The target was an acetyltransferase (GNAT) family protein from Bacteroidota.

Target sequence: MTIREALPNDFIELHAIRVAVKENILPDPGMITAADYELYMTQKGKGWVYETEEGILGFSIVDLEDKSVWALFVKPGHEGKSIGKTLHKVMLAWYFDQTKDTIWLSTAPKSRAEQFYRMQGWKEVGVERNGDLKFELSEEDWKK

Starting minibinder sequence: RRKRIVELYEFTIEVYIGDARIIFQIYIAVDEDGDIHIWIFVYIYEDGEVEKYVFKFTIKKER

Folding the sequences together gives this model.
């Protein structure tokens, strides 16, 4: 297996993983395009893929400008293999090497993602208007 | 070895059939060998639920 930087040419496979995650409801799938993946991977932030001989099994993308996790997904059927934890660690190591700013994310309540982020030490700081939970993680808390 | 994509086309099609809203998100990618990769994402929205499907086809170019 290899963790490597996500590249714009990966976007279709990354999108296939995002779409395949059952709890990820896409009310308007046209709002996430090839250009969005390129923008977040090259201009606004950086991305990583967990790659094996089977192909890409997960990815993460962080938005340095917005100070947020834009995406963290594991291919269905490959959960519980620390893929998400590995991608999360690599992503945050890079993010906090770039800035000391607290990072945030939003995720659906009562989801696998909510449990994952709580287990990684993220703190709930609110609820978005659409019902998603907002989490934050400081550099101090990440390095603990 | 992973082939580099040199051309990319994106299409989104929305269709209503009865109470269902169906969206096709189609990517056609040409790699450096001239092979054509077609990805079709299908989203079926009905009664507040979504069903999602992903299809992939590869057409090898004759040389």

All structures and effects on binding described here were computed, and none has been tested experimentally.

## Variant 1: Arg4Gln

Arg4Gln left predicted binding about the same. In this binder loop, arginine only grazed target Asn9, whereas glutamine hydrogen-bonded to it. The new bond brought no evident advantage, and the parent sequence was kept.

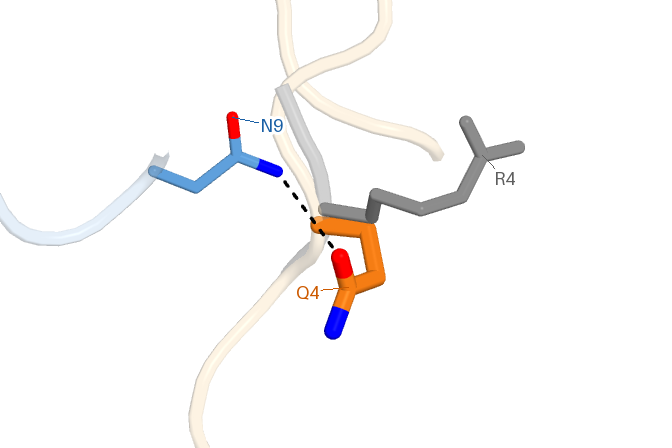
Arg4Gln beside target Asn9, with the old side chain in gray, the new one in orange and target residues in blue. Throughout, dashed lines are the polar contacts of just the one model drawn; only those that persist from model to model count as bonds in the text.

## Variant 2: Tyr45Lys

Computed binding held steady with Tyr45Lys. The tyrosine, on the binder's third strand, had hydrogen-bonded to the backbone of target Leu26 and rested against Leu26, Pro27 and Pro29. Lysine only brushed Pro27, but binder Arg21 gained a salt bridge to target Asp28, which may have helped compensate. Tyr45 stayed.

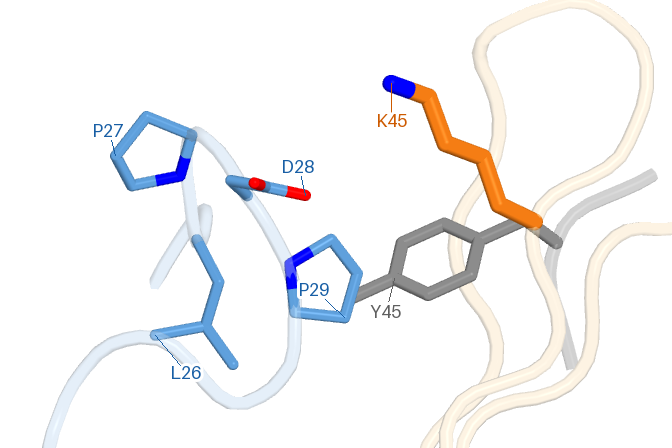
Tyr45Lys with target Leu26, Pro27, Asp28 and Pro29.

## Variant 3: Lys52Gln

Lys52Gln was predicted to boost binding and became the parent sequence. From the binder's fourth strand, lysine had hydrogen-bonded to the backbone of target Val19, Val21 and Asn24. Glutamine exchanged the Val21 bond for one to Leu26 and added packing against Ile25, while binder Val54 settled against target Ala16 and Ala20. An amide can both donate and accept hydrogen bonds, which probably suited this exposed backbone better than lysine's donor-only tip.

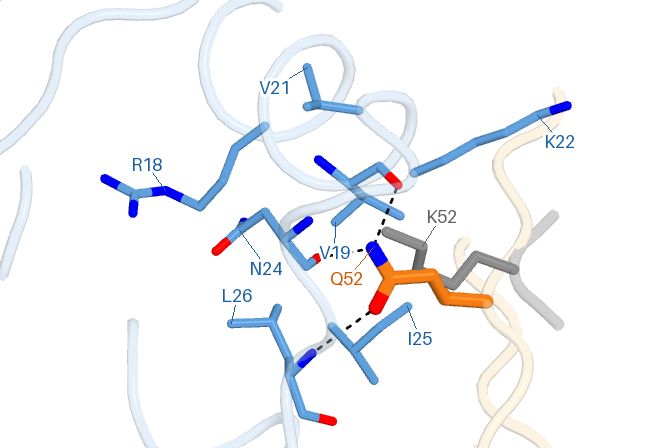
Lys52Gln with target Val19, Val21, Asn24, Ile25 and Leu26.

## Variant 4: Gln25Met + Tyr45Arg

Together, Gln25Met + Tyr45Arg made no appreciable difference to computed binding. Methionine, on the second strand, lay against target Pro29 as glutamine had. Arginine retained the hydrogen bond to the target's Pro27 backbone but gave up tyrosine's bond to Leu26 and its packing on the prolines. Neither substitution was carried forward.

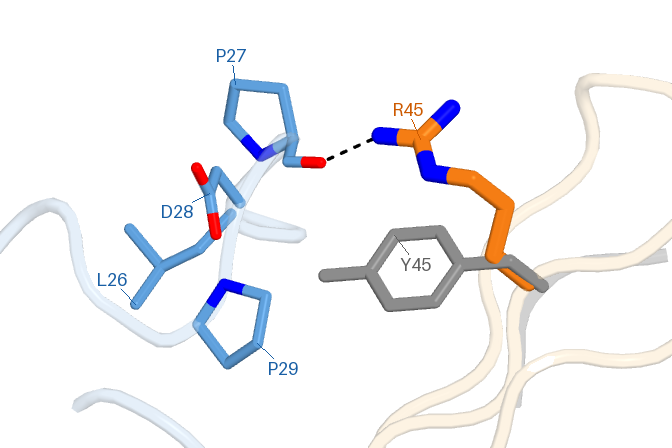
Tyr45Arg with target Leu26, Pro27, Asp28 and Pro29.

## Variant 5: Ile23Val + Phe41Ser

With Ile23Val + Phe41Ser, computed binding went down sharply, and the binder could no longer be placed reliably on the target. Ile23 had touched target Pro29, while Phe41 had covered Ile12, His15, Ala16 and Val19 on a target helix. Replacing that central ring with a small polar group was the likelier cause, though the substitutions were not tested separately. Both were discarded.

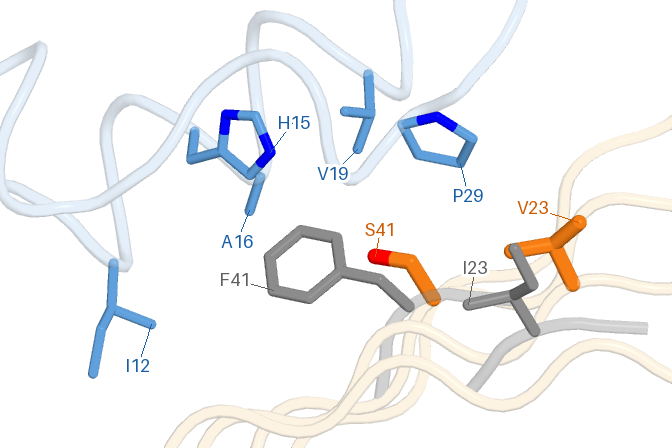
Ile23Val + Phe41Ser with target Ile12, His15, Ala16, Val19 and Pro29.

## Variant 6: Leu8Phe

Leu8Phe was predicted to diminish binding and was dropped. Both side chains reached from the binder loop to target Ile12, and binder Arg2 even gained a salt bridge to target Glu51. The contacts did not explain the decline.

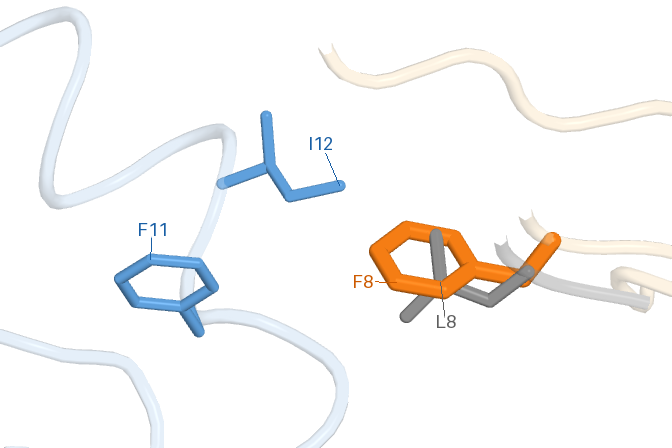
Leu8Phe beside target Phe11 and Ile12.

## Variant 7: Val30Glu

Predicted binding barely moved with Val30Glu. Neither residue at this second-strand position made lasting contact with the target, so the added charge had no partner there. Binder Tyr45 lost its hydrogen bond to the target's Pro27 backbone at no apparent cost. The parent sequence stood.

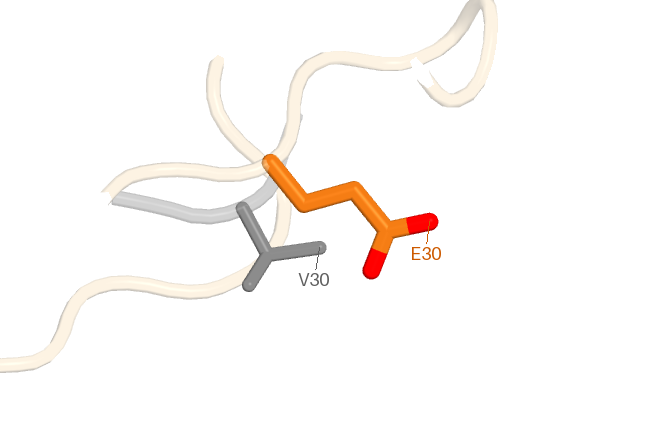
Val30Glu, with no target residue close enough to be drawn.

## Variant 8: Gln52Ile

Computed binding went down with Gln52Ile. Isoleucine still touched target Val19, but its hydrocarbon side chain could not reproduce glutamine's hydrogen bonds to the backbone of Val19, Asn24 and Leu26. Packing against Ile25 disappeared too, and binder Val54 lost contact with target Ala16 and Val19. The site appeared to need a polar group, and Gln52 was retained.

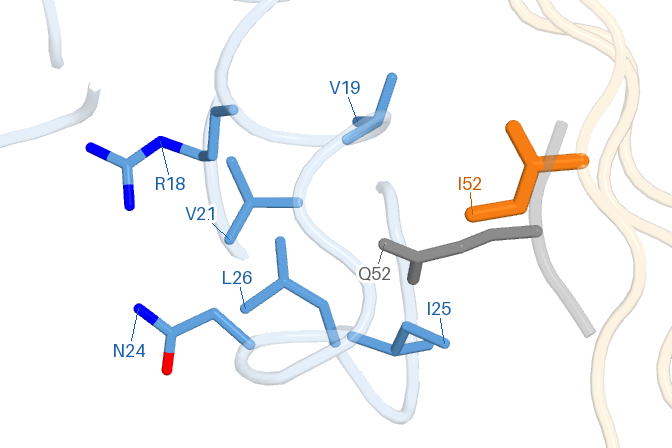
Gln52Ile with target Val19, Asn24, Ile25 and Leu26.

## Variant 9: Tyr45Val

Tyr45Val was neutral for predicted binding and was not adopted. Valine preserved the contact with target Pro29 but lost the packing on Pro27 and the hydrogen bonds to the Leu26 and Pro27 backbone. Those bonds seemed to matter much less than the ones made by binder Gln52.

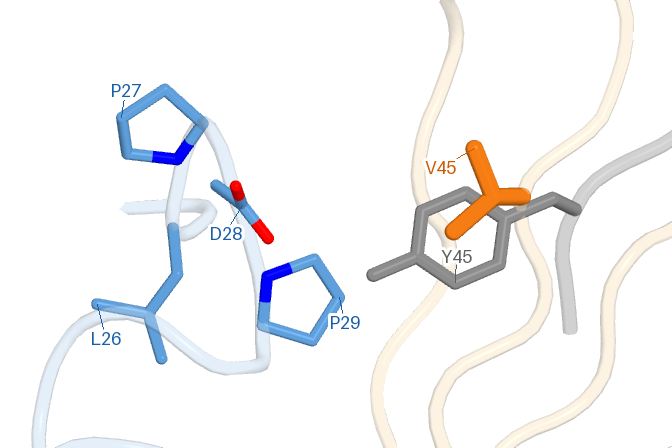
Tyr45Val with target Leu26, Pro27, Asp28 and Pro29.

## Variant 10: Trp39Phe

Trp39Phe was predicted to diminish binding. The smaller ring on the third strand still met target Ile12, but neighboring binder Phe41 lost its own contact with that residue, and binder Arg2 lost a hydrogen bond to the target's Asn9 backbone. Phenylalanine may have supported the surrounding interface less well, so Trp39 remained.

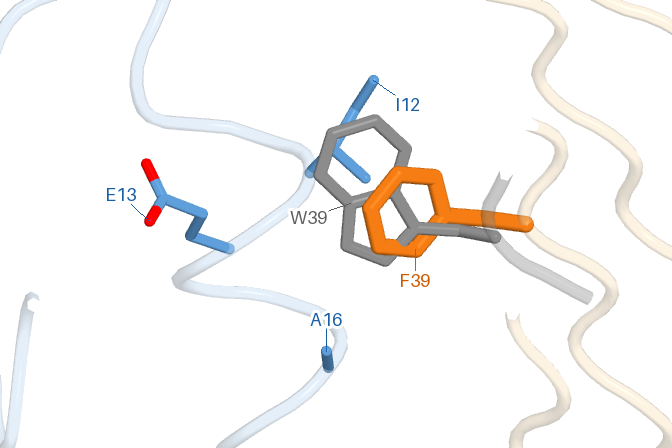
Trp39Phe with target Ile12, Glu13 and Ala16.

## Variant 11: Tyr9Pro + Trp39Tyr

Computed binding went up substantially with Tyr9Pro + Trp39Tyr, and this variant became the parent sequence. Tyr39 packed against target Ala16 as well as Ile12. Binder position 9 had no stable target contact before or after, but proline restricts the backbone and may have steadied the loop, where binder Ile5 gained a backbone hydrogen bond to target Asn9. Binder Tyr43 meanwhile lost its contacts with target His15 and Val19. Neither substitution was tried alone, so the credit belonged to the pair.

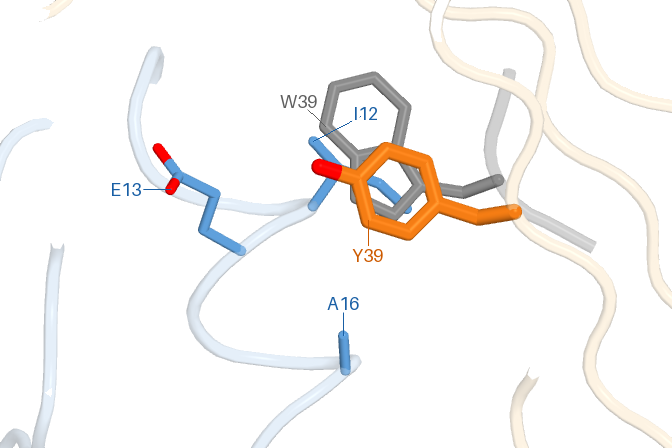
Trp39Tyr with target Ile12, Glu13 and Ala16.

## Variant 12: Glu7Ile

Glu7Ile was predicted to diminish binding greatly and was rejected. Glutamate had made no persistent target contact, while isoleucine packed against target Asn9 and Ile12. However, binder Leu8 came away from target Phe11 and Ile12, and binder Phe41 also lost Ile12. The new hydrophobic side chain apparently displaced more useful packing than it supplied.

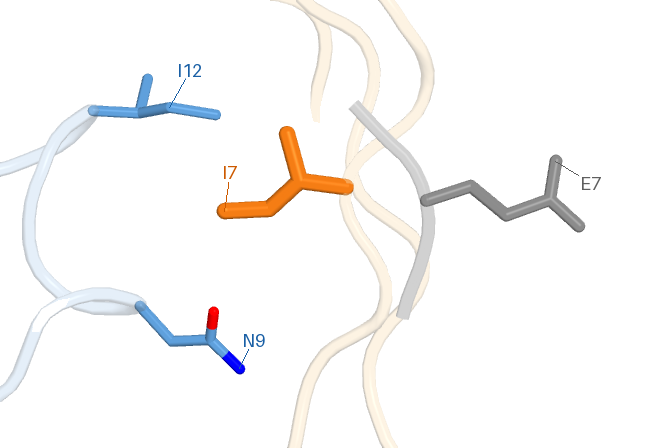
Glu7Ile beside target Asn9 and Ile12.

## Variant 13: Glu7Ile + Tyr45His

For Glu7Ile + Tyr45His, computed binding went down, though less steeply than with Glu7Ile alone. Ile7 again lay against target Asn9 and Ile12, while binder Leu8 lost target Phe11 and binder Phe41 lost Ile12. Histidine touched target Asp28 instead of the flanking prolines, and binder Gln25 and Tyr43 gained hydrogen bonds to the target's Gly30 backbone and His15, respectively. These may have softened the loss, but the parent sequence was kept.

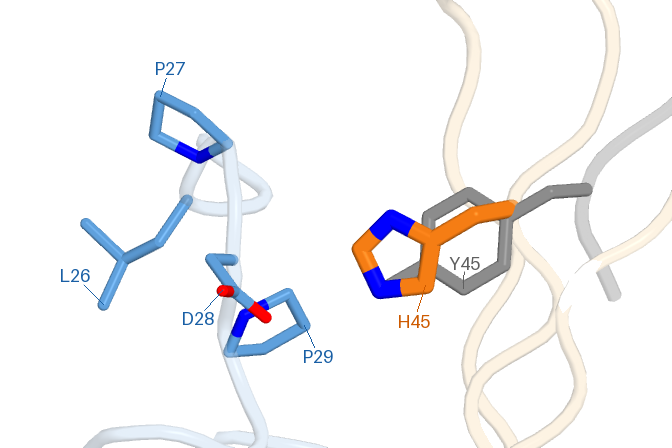
Tyr45His with target Leu26, Pro27, Asp28 and Pro29.

## Variant 14: Tyr45His + Lys56Val

Tyr45His + Lys56Val left computed binding essentially level. Histidine only skimmed target Pro27, giving up tyrosine's hydrogen bond and proline packing, and binder position 56 had no lasting target contact with either side chain. This supported Ile7 as the source of the preceding decline. Neither substitution was retained.

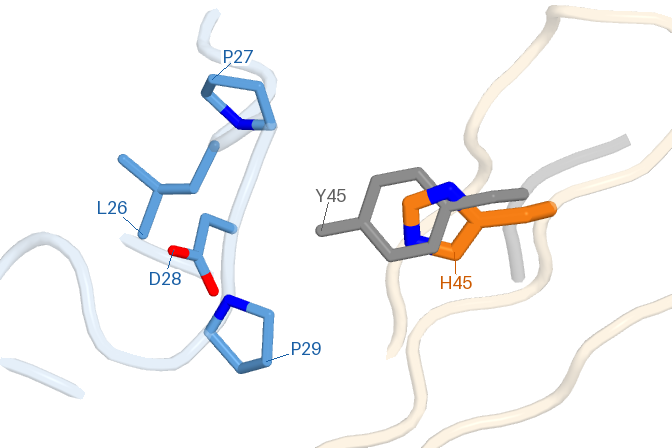
Tyr45His beside the target loop from Leu26 to Pro29.

## Variant 15: Tyr39Val + Phe41Leu

Tyr39Val + Phe41Leu was predicted to diminish binding severely, leaving no dependable model of the complex. The two rings had together covered target Ile12, His15, Ala16 and Val19. Valine and leucine are hydrophobic too, but probably lacked the size and shape to cover that surface. Their separate effects were unknown, and both were discarded.

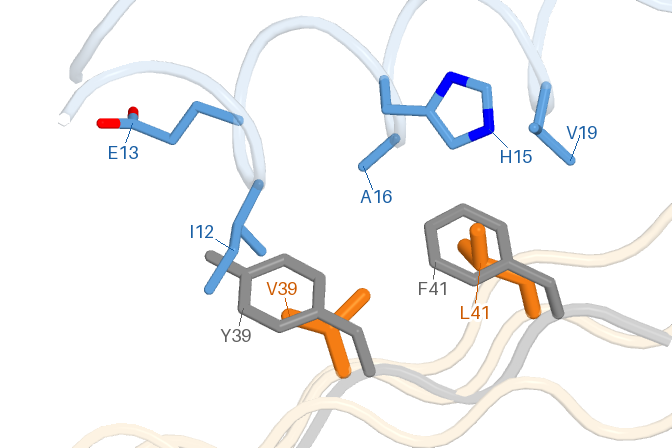
Tyr39Val + Phe41Leu with target Ile12, His15, Ala16 and Val19.

## Variant 16: Tyr53Phe

Predicted binding was little changed by Tyr53Phe. Either ring on the fourth strand made only glancing contact with target Val19 and Lys22, so the hydroxyl seemed to contribute little. The parent sequence was kept.

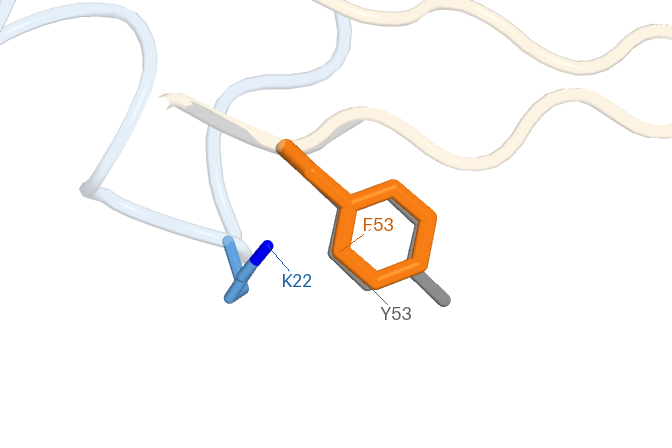
Tyr53Phe near target Lys22.

## What the predictions favored

The best design was variant 11, which carried Tyr9Pro + Trp39Tyr + Lys52Gln. Its modeled interface was confident, and it was predicted to bind far better than the starting design.

Final sequence: RRKRIVELPEFTIEVYIGDARIIFQIYIAVDEDGDIHIYIFVYIYEDGEVEQYVFKFTIKKER

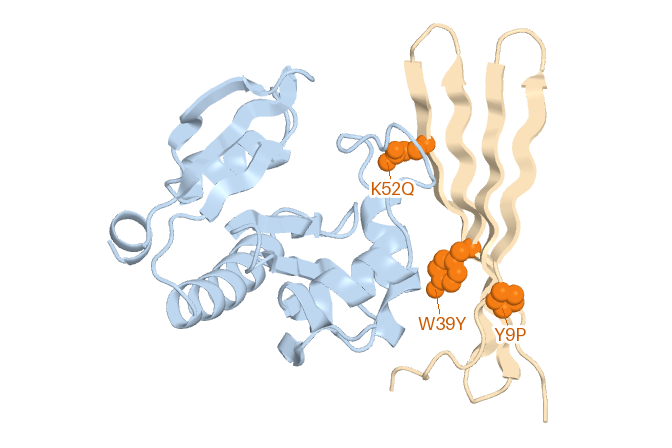
The final complex, with the target in pale blue, the binder in pale orange and side chains that differ from the start as orange spheres.

The predictions favored broad hydrophobic coverage of the target helix bearing Phe11, Ile12, Ala16 and Val19. Aromatic rings at binder positions 39 and 41 formed the center, flanked by Leu8, Tyr27 and Val54. The best combination paired Tyr39 with Pro9 in the binder loop. Beyond that helix, the target's exposed backbone at Val19, Asn24 and Leu26 called for a hydrogen-bonding side chain at binder position 52, where glutamine outperformed lysine and isoleucine.

Binder Ile23, Tyr43 and Tyr45 met target Pro29, although position 45 tolerated varied chemistry. The substitutions tried at binder positions 4, 25, 30, 53 and 56 also made little predicted difference. The models argued against phenylalanine at 8 or 39, isoleucine at 7 or 52, and the paired substitutions that removed the Phe41 ring. A new contact was not worth adding if it disturbed the existing packing around target Phe11 and Ile12.